A leucine on one of the target's helices sits in the middle of the binding site, with a histidine and a glutamate beside it and a short loop just beyond. The target is a K-box domain-containing protein from Solanum chilense, possibly just one domain of it, and the binder is a nanobody, numbered sequentially rather than by an antibody scheme. All structures and binding outcomes here are computed, and none is measured.

Target: MDPATTERLSQINQRILNVENERRERQQKLHAFLEHVPAVFPELVEQRIQQLLNQIQTLEEEGRTLSRDKEDLIVRMAFRIRGGNN

Starting nanobody: QVQLQESGGGLVQAGGSLRLSCAASGRTSSIYTMGWFRQAPGKEREFVATILWSGGYTYYTDSVKGRFTISRDNAKNTVYLQMNSLKPDDTAVYYCAAQEGYPFRLVRPEGIDYWGQGTQVTVSS

Structure prediction before any mutation:
């Protein structure tokens, strides 16, 4: 594997880890909120839940995109190795 | 005042799918949230999924996210749990749960006002 491809794979892997950590933090925060919902106006509770759910969804979508980008890089690398011998 | 009846459990091979149903009857207009918990032999009952008021918001424990989908049919007072890509670790008795009023403990068993009788889900390897 050439150095440029190794570096790009490393960068994708690092970003995947960071996105998953951020997602997990948001998930834990939402879970804790749902264990002990504060006695405030219901619309504020709904707003907070929706905010955290949206943040989690965005991070999950980013994670899926990164996973696809990683798989595409691995496939392209395998094809380049085979095609480079031609 | 609310009765919950689960159905849809059974034996399935790993990778398979099952759909659980929970029909609510009685004074269902007081229900604030509905959801699913599960209990494996020798373990405590644990949260799986919940659907928050009106069916607009759903929340899942991490181990089932992406594989399980909770939904609600308001016309039938029924909540469903579509379980895909089942694993042996999903083997448990699944309980339907409902909470009245404003939610102070949505994901803990102590916050649940009504329980169904449970339906067994067994996932073989």

That leucine is the target's L34. At the start, binder Y59 in CDR2 lies against it, as do L106 and V107 in CDR3, which also runs along the target's loop at V37. Binder L52, W53 and Y57 cover the next helix around E46, I49 and Q50, while framework residues reach the target's R23, Q27 and E60. Every edit is made to the nanobody, on the running best.

## Design 1

With L52T, Y57L, Y59W and Y102F, predicted binding is greatly reduced. The model cannot place the variant reliably, so only the old contacts offer clues. All three replaced tyrosines made hydrogen bonds: Y57 to target Q50, Y59 to Q27 and H31, and Y102 to the V40 backbone. Losing their hydroxyls may contribute, but no edit can be singled out.

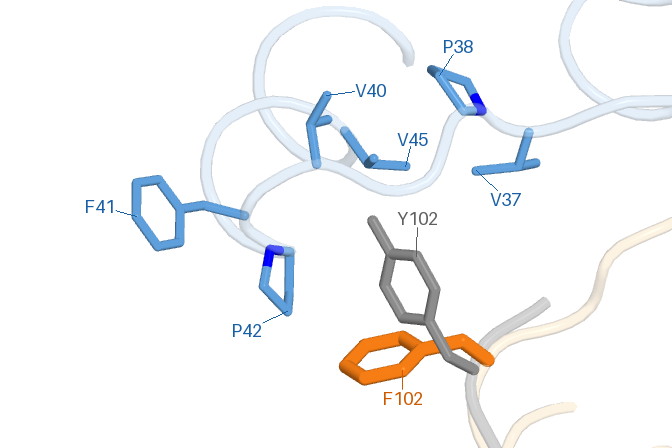
Y102F laid onto the earlier pose near target V37, V40, P42 and V45, with the old side chain gray, the new one orange and target residues blue. The close-ups each come from a single predicted structure, whose polar contacts are dashed; the text counts only contacts that most of the models share.

## Design 2

L52K, Y59N and F104L together score far below the starting design. No dependable complex emerges. Lysine brings a charge to a position that faced the target's hydrophobic I49, and asparagine is probably too short to cover L30, H31 and L34 as binder Y59 did.

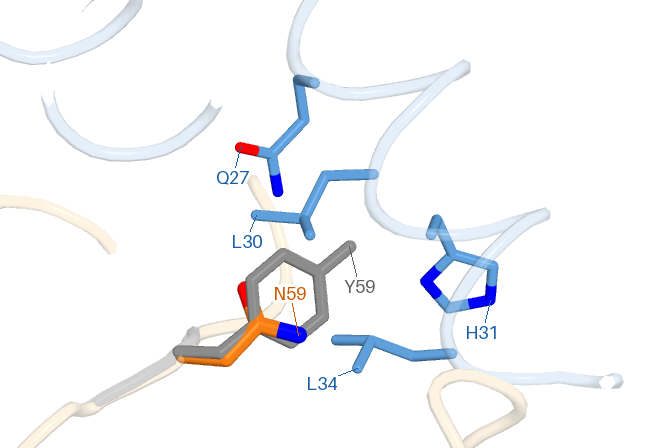
Y59N laid onto the earlier pose beside target Q27, L30, H31 and L34.

## Design 3

The edits are L52I, Y57M and T58V, and predicted binding is improved. Binder Y57 touched and hydrogen-bonded to target Q50. Methionine gives up that bond but spreads across E46, I49 and Q50, suggesting that a flexible nonpolar chain suits this helix face. Binder I52 now only grazes target I49, and V58 remains at the fringe of target L53. The credit cannot be divided, and all three edits enter the running best.

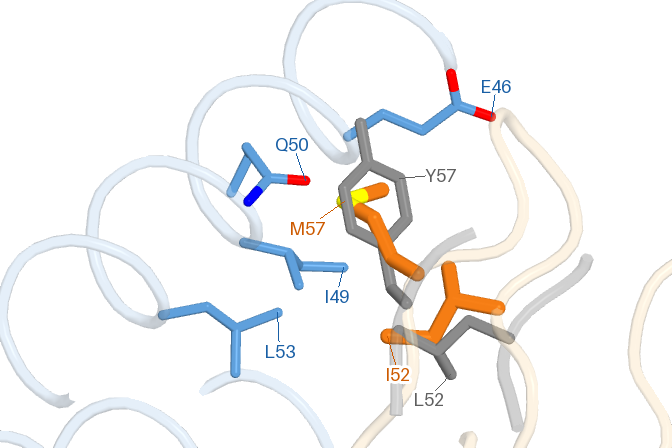
Y57M and L52I against target E46, I49, Q50 and L53.

## Design 4

Combining S54Y, Y102N, L106K and R108H has a strongly negative predicted effect. The variant's placement is uncertain. Binder L106 sat against target L34 and V37, an unpromising spot for a charged lysine, and asparagine offers less surface to target P42 than Y102 did. Either could matter.

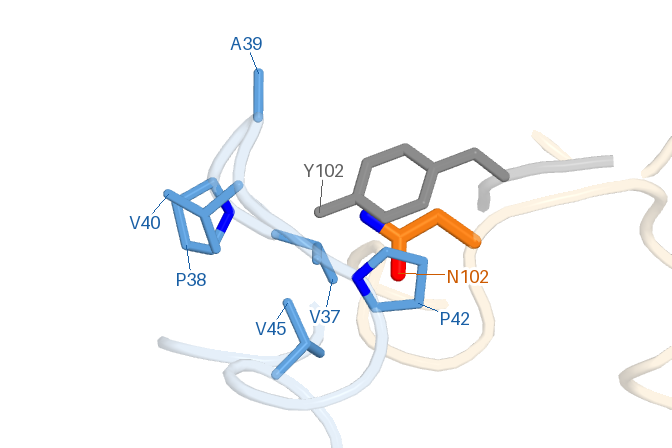
Y102N laid onto the earlier pose near target V37, P38, P42 and V45.

## Design 5

The set V58I, Y59M and L106I is predicted to destabilize the complex severely. Without a trustworthy pose, the cause is open. The two aliphatic swaps are chemically mild, whereas methionine at 59 removes both the ring lying over target L30, H31 and L34 and the hydrogen bonds to Q27 and H31. That makes Y59M the likeliest suspect.

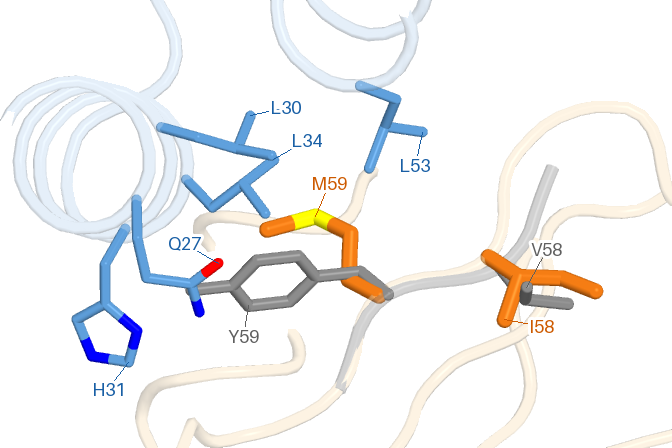
Y59M and V58I laid onto the earlier pose beside target Q27, L30, H31, L34 and L53.

## Design 6

M57Y, F104Y and V107M score far below the running best. The model settles on no clear arrangement. Restoring tyrosine at 57 may sacrifice methionine's broad contact, and a longer chain at 107 may crowd target H31, L34 and E35. Binder F104 bonded to target V37 through its backbone, which tyrosine could in principle also do.

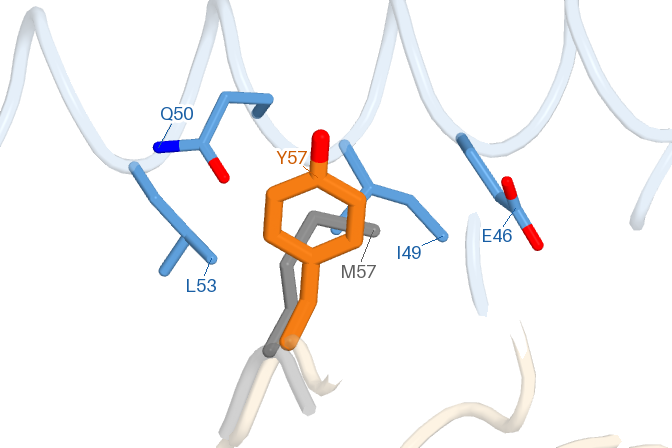
M57Y beside target E46, I49, Q50 and L53.

## Design 7

After S54Y, Y59S and P103Y, predicted binding is sharply reduced. The docking is unreliable. Serine retains a hydroxyl at 59 but has neither tyrosine's reach toward target Q27 and H31 nor its flat surface. The other edits put large rings where small residues only brushed target E46 and V37, so crowding is also possible.

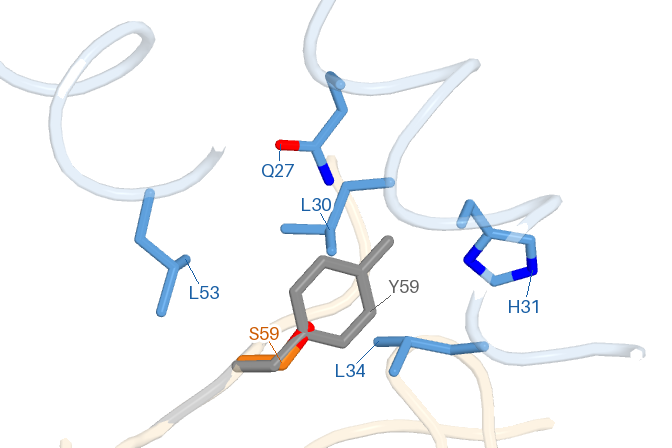
Y59S laid onto the earlier pose near target Q27, L30, H31 and L34.

## Design 8

R105S alone is predicted to stabilize the complex. The arginine rested against target E35. Serine keeps that contact and adds hydrogen bonds to the backbone of L34 and E35, although binder L106 loses its contact with target V37. A short polar side chain seems well suited to the end of this helix, where backbone carbonyls tend to lack partners. S105 is carried forward in the new running best.

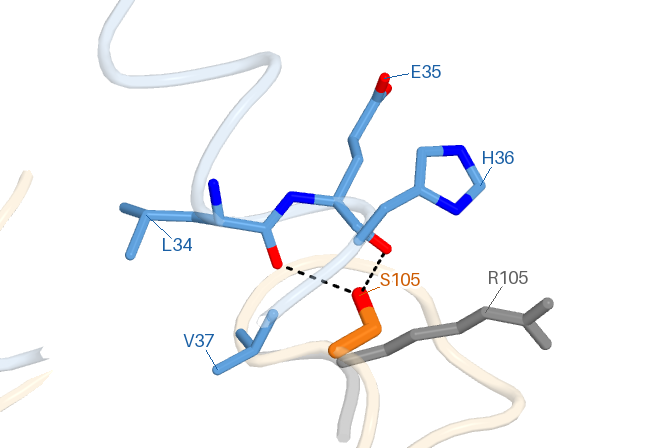
R105S beside target L34, E35, H36 and V37.

## Design 9

For Y32S, M57Y and V107L, the predicted effect is strongly negative. Binder Y32 in CDR1 hydrogen-bonded to target E46, and serine makes no lasting contact. Tyrosine at 57 regains its bond to Q50 and still touches L53, but leaves the target's E46 and I49. Binder L107 keeps valine's partners, and I52 gains a contact with target L34. The weakened hold around E46 is a plausible cause.

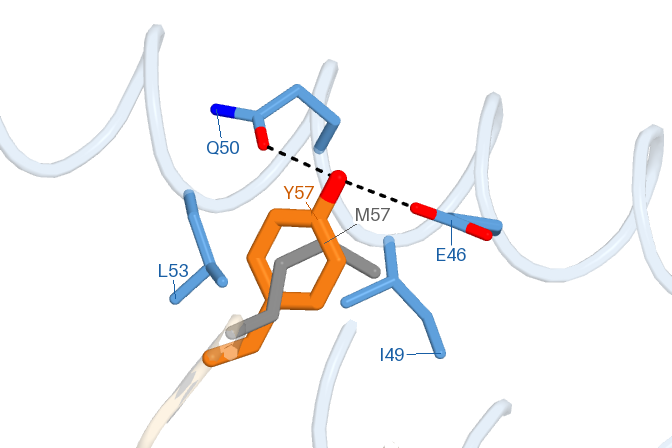
M57Y against target E46, I49, Q50 and L53.

## Design 10

Y32S, M57Y, S105R and V107M greatly reduce predicted binding. The resulting complex is too uncertain to read. Two edits reverse earlier changes, putting at risk the contacts of binder M57 with target E46 and I49 and the bonds from S105 to the target backbone. The tyrosine that reached E46 is also gone, so several losses may add up.

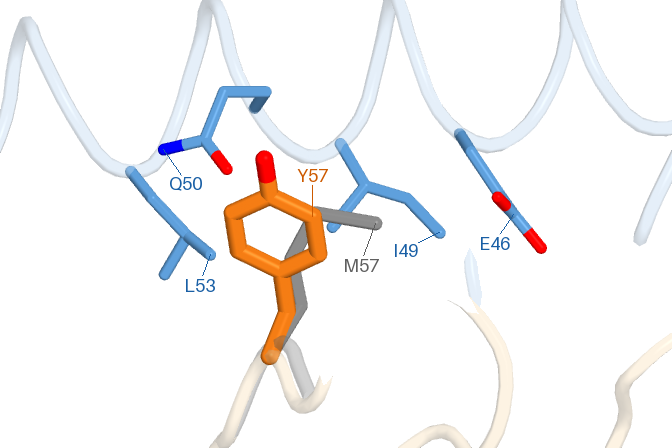
M57Y laid onto the earlier pose by target E46, I49, Q50 and L53.

## Design 11

With S54K alone, predicted binding is essentially unchanged. Binder S54 only skimmed target E46, and lysine forms no persistent contact. A positive charge near a glutamate evidently does not guarantee a salt bridge, perhaps because the long chain can remain in solvent. The running best keeps serine.

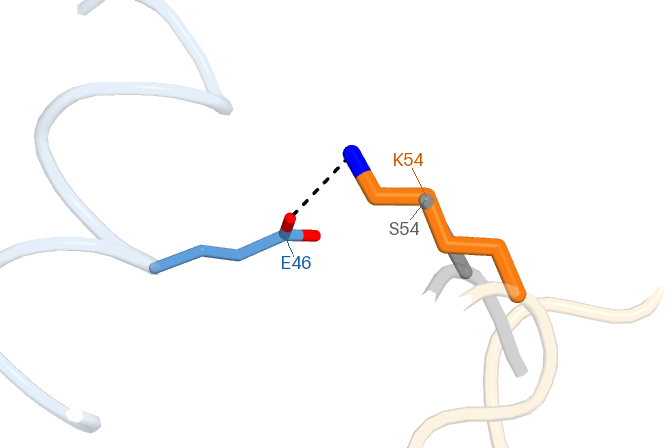
S54K near target E46.

## Design 12

I52V, Y59F and P103S land far below the running best in score. No convincing pose is found. Phenylalanine preserves the ring at 59 but cannot hydrogen-bond to target Q27 and H31, hinting that the hydroxyl matters. However, binder I52 and P103, despite their slight contacts, may help shape their loops.

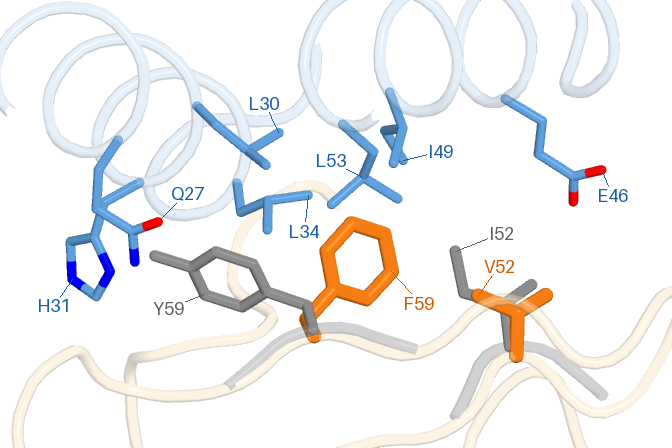
Y59F and I52V laid onto the earlier pose near target Q27, H31, L34, E46 and I49.

## Design 13

Y32N, M57N and V107F are predicted to be heavily destabilizing. The model gives no firm placement. Asparagine at 32 may fall short of target E46, and at 57 it is a polar substitute for a chain that covered target I49 and L53. Phenylalanine may be too bulky for valine's place beside target L34.

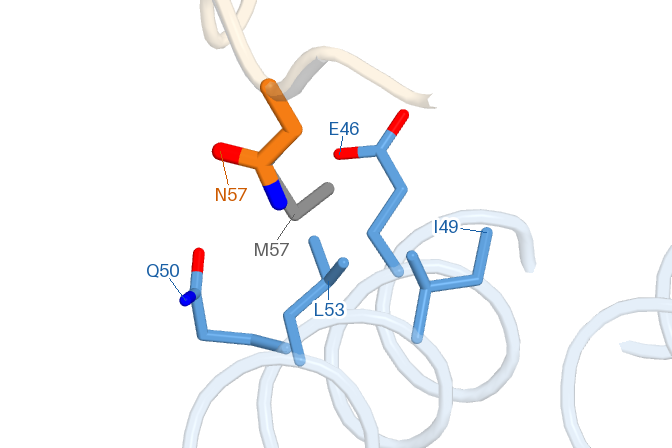
M57N laid onto the earlier pose facing target E46, I49, Q50 and L53.

## Design 14

Under Y32E, Y102L and R108T, predicted binding falls steeply. The position of the nanobody is unresolved. Glutamate at 32 replaces a hydrogen-bond donor to target E46 with a like charge, while threonine removes a positive charge beside target E35. Those changes obscure whether leucine could take over the contact of Y102 with target P42.

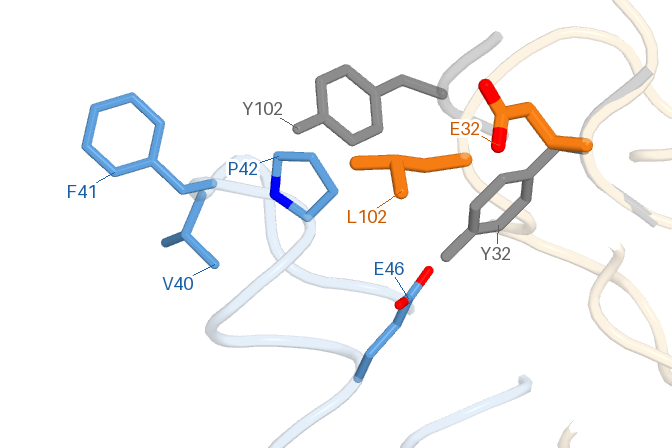
Y102L and Y32E laid onto the earlier pose near target V40, F41, P42 and E46.

## Design 15

The predicted effect of Y102V, F104Y and S105P is negative and large. Valine loses the contact with target P42. Position 104 loses its backbone bond to target V37, and proline, lacking both a hydroxyl and a backbone NH, gives up serine's bonds to L34 and E35. Even binder Y32 lets go of target E46. The pattern suggests that CDR3 has shifted as a whole.

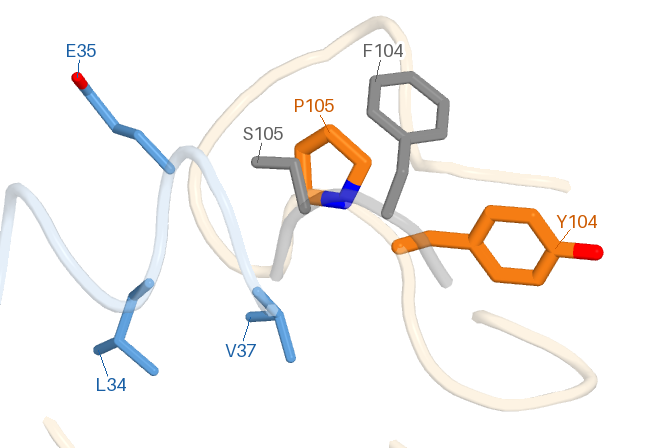
F104Y and S105P beside target L34, E35 and V37.

## Design 16

Q99N, E100V, Y102M and L106I score above the running best. Binder Y102 touched only target P42, whereas methionine reaches V37, P42 and V45, plausibly by bending to fit this nonpolar patch. I106 keeps the backbone bond and side-chain contact with target L34 and adds V37. Elsewhere, binder S54 gains a hydrogen bond to target E46, and Y59 settles against Q27.

Positions 99 and 100 make no stable contact before or after, so the contacts do not explain any part they play. All four edits pass into the running best, with none isolated. L106I also appeared in design 5, which strengthens the suspicion of Y59M there.

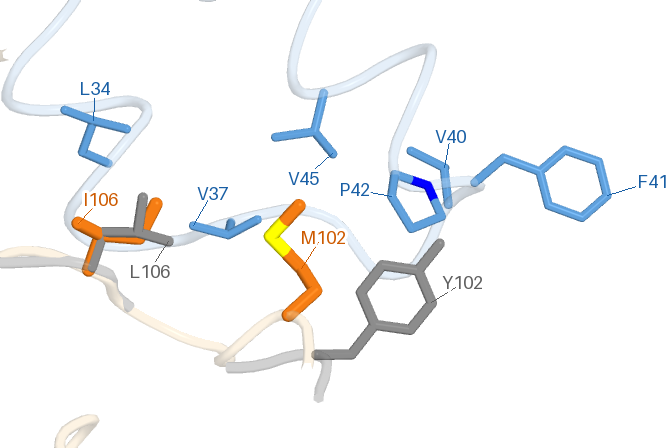
L106I and Y102M against target L34, V37, P42 and V45.

## Design 17

R108K leaves predicted binding about where it was. Lysine leans against target E35 just as arginine did. Both are long and positively charged, and this position seems not to distinguish them. The running best retains arginine.

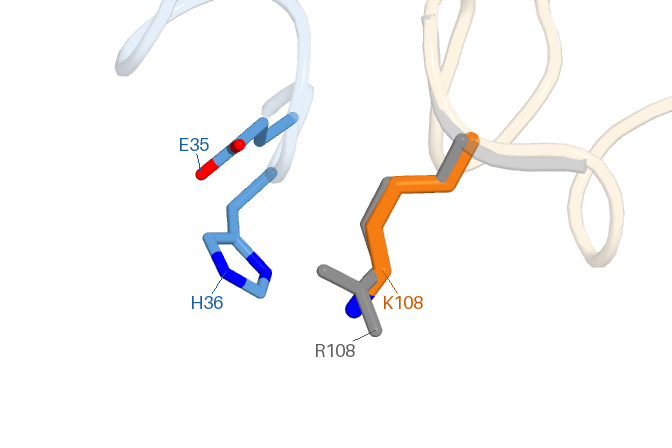
R108K next to target E35 and H36.

## Design 18

With Y32W, Y59S and S105G, the design scores far below the running best. It has no reliable pose. Each edit alters a hydrogen-bonding residue: binder Y32 bonded to target E46, Y59 to Q27 and H31, and S105 to the backbone of L34 and E35. Their separate costs are unknown.

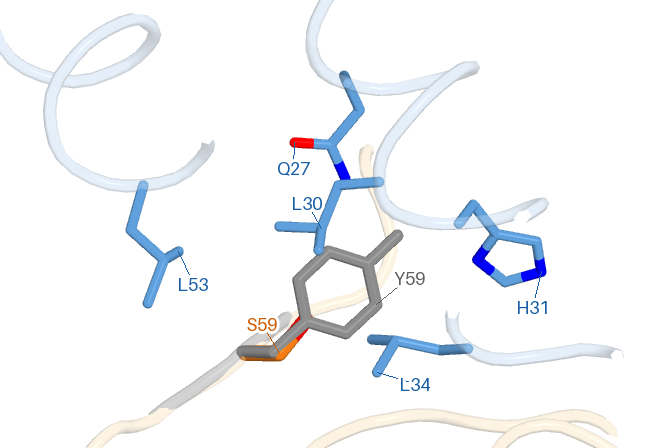
Y59S laid onto the earlier pose alongside target Q27, L30, H31 and L34.

## The overall best and what the target wants

Design 16 is the overall best, with a confidently modelled interface and predicted binding far above the start. It carries L52I, Y57M, T58V, Q99N, E100V, Y102M, R105S and L106I.

Final nanobody: QVQLQESGGGLVQAGGSLRLSCAASGRTSSIYTMGWFRQAPGKEREFVATIIWSGGMVYYTDSVKGRFTISRDNAKNTVYLQMNSLKPDDTAVYYCAANVGMPFSIVRPEGIDYWGQGTQVTVSS

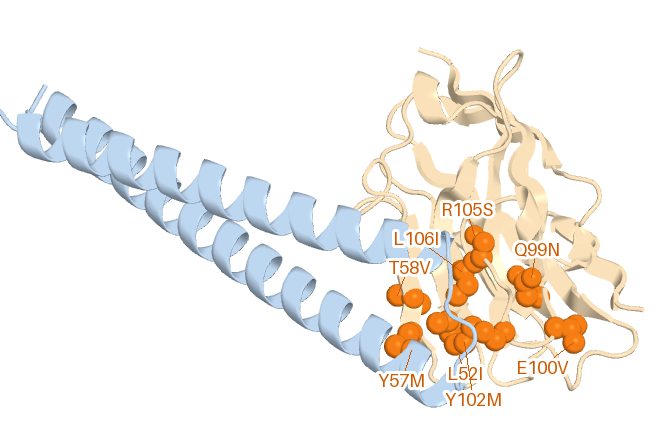
The whole final complex, with the target pale blue, the binder pale orange and side chains that differ from the start as orange spheres.

Around the target's L34, the predictions favor tyrosine at binder position 59, providing a ring over L30, H31 and L34 and hydrogen bonds to Q27 and H31. Every design replacing it scores far lower, though always with other edits present. Compact aliphatic residues, I106 and V107, complete this patch. Binder F104 and I106 bond backbone to backbone with the target, and a small serine at 105 adds bonds at the helix end, the only predicted gain traced to a single edit.

On the neighboring nonpolar surfaces, the predictions favor flexible methionines: binder M57 across target E46, I49, Q50 and L53, and M102 across V37, P42 and V45, with I52 also touching I49. Target E46 takes hydrogen bonds from binder Y32 and S54, and arginine or lysine serves at 108 beside target E35. The framework contacts of binder Y60, D62 and K65 with target R23, Q27 and E60 persist but are untested.

The predictions argue, mostly from combined edits, against replacing binder Y32 or Y59, enlarging V107, putting proline at 105, or bringing charged or short polar side chains to the nonpolar contacts at 52, 57, 102 and 106.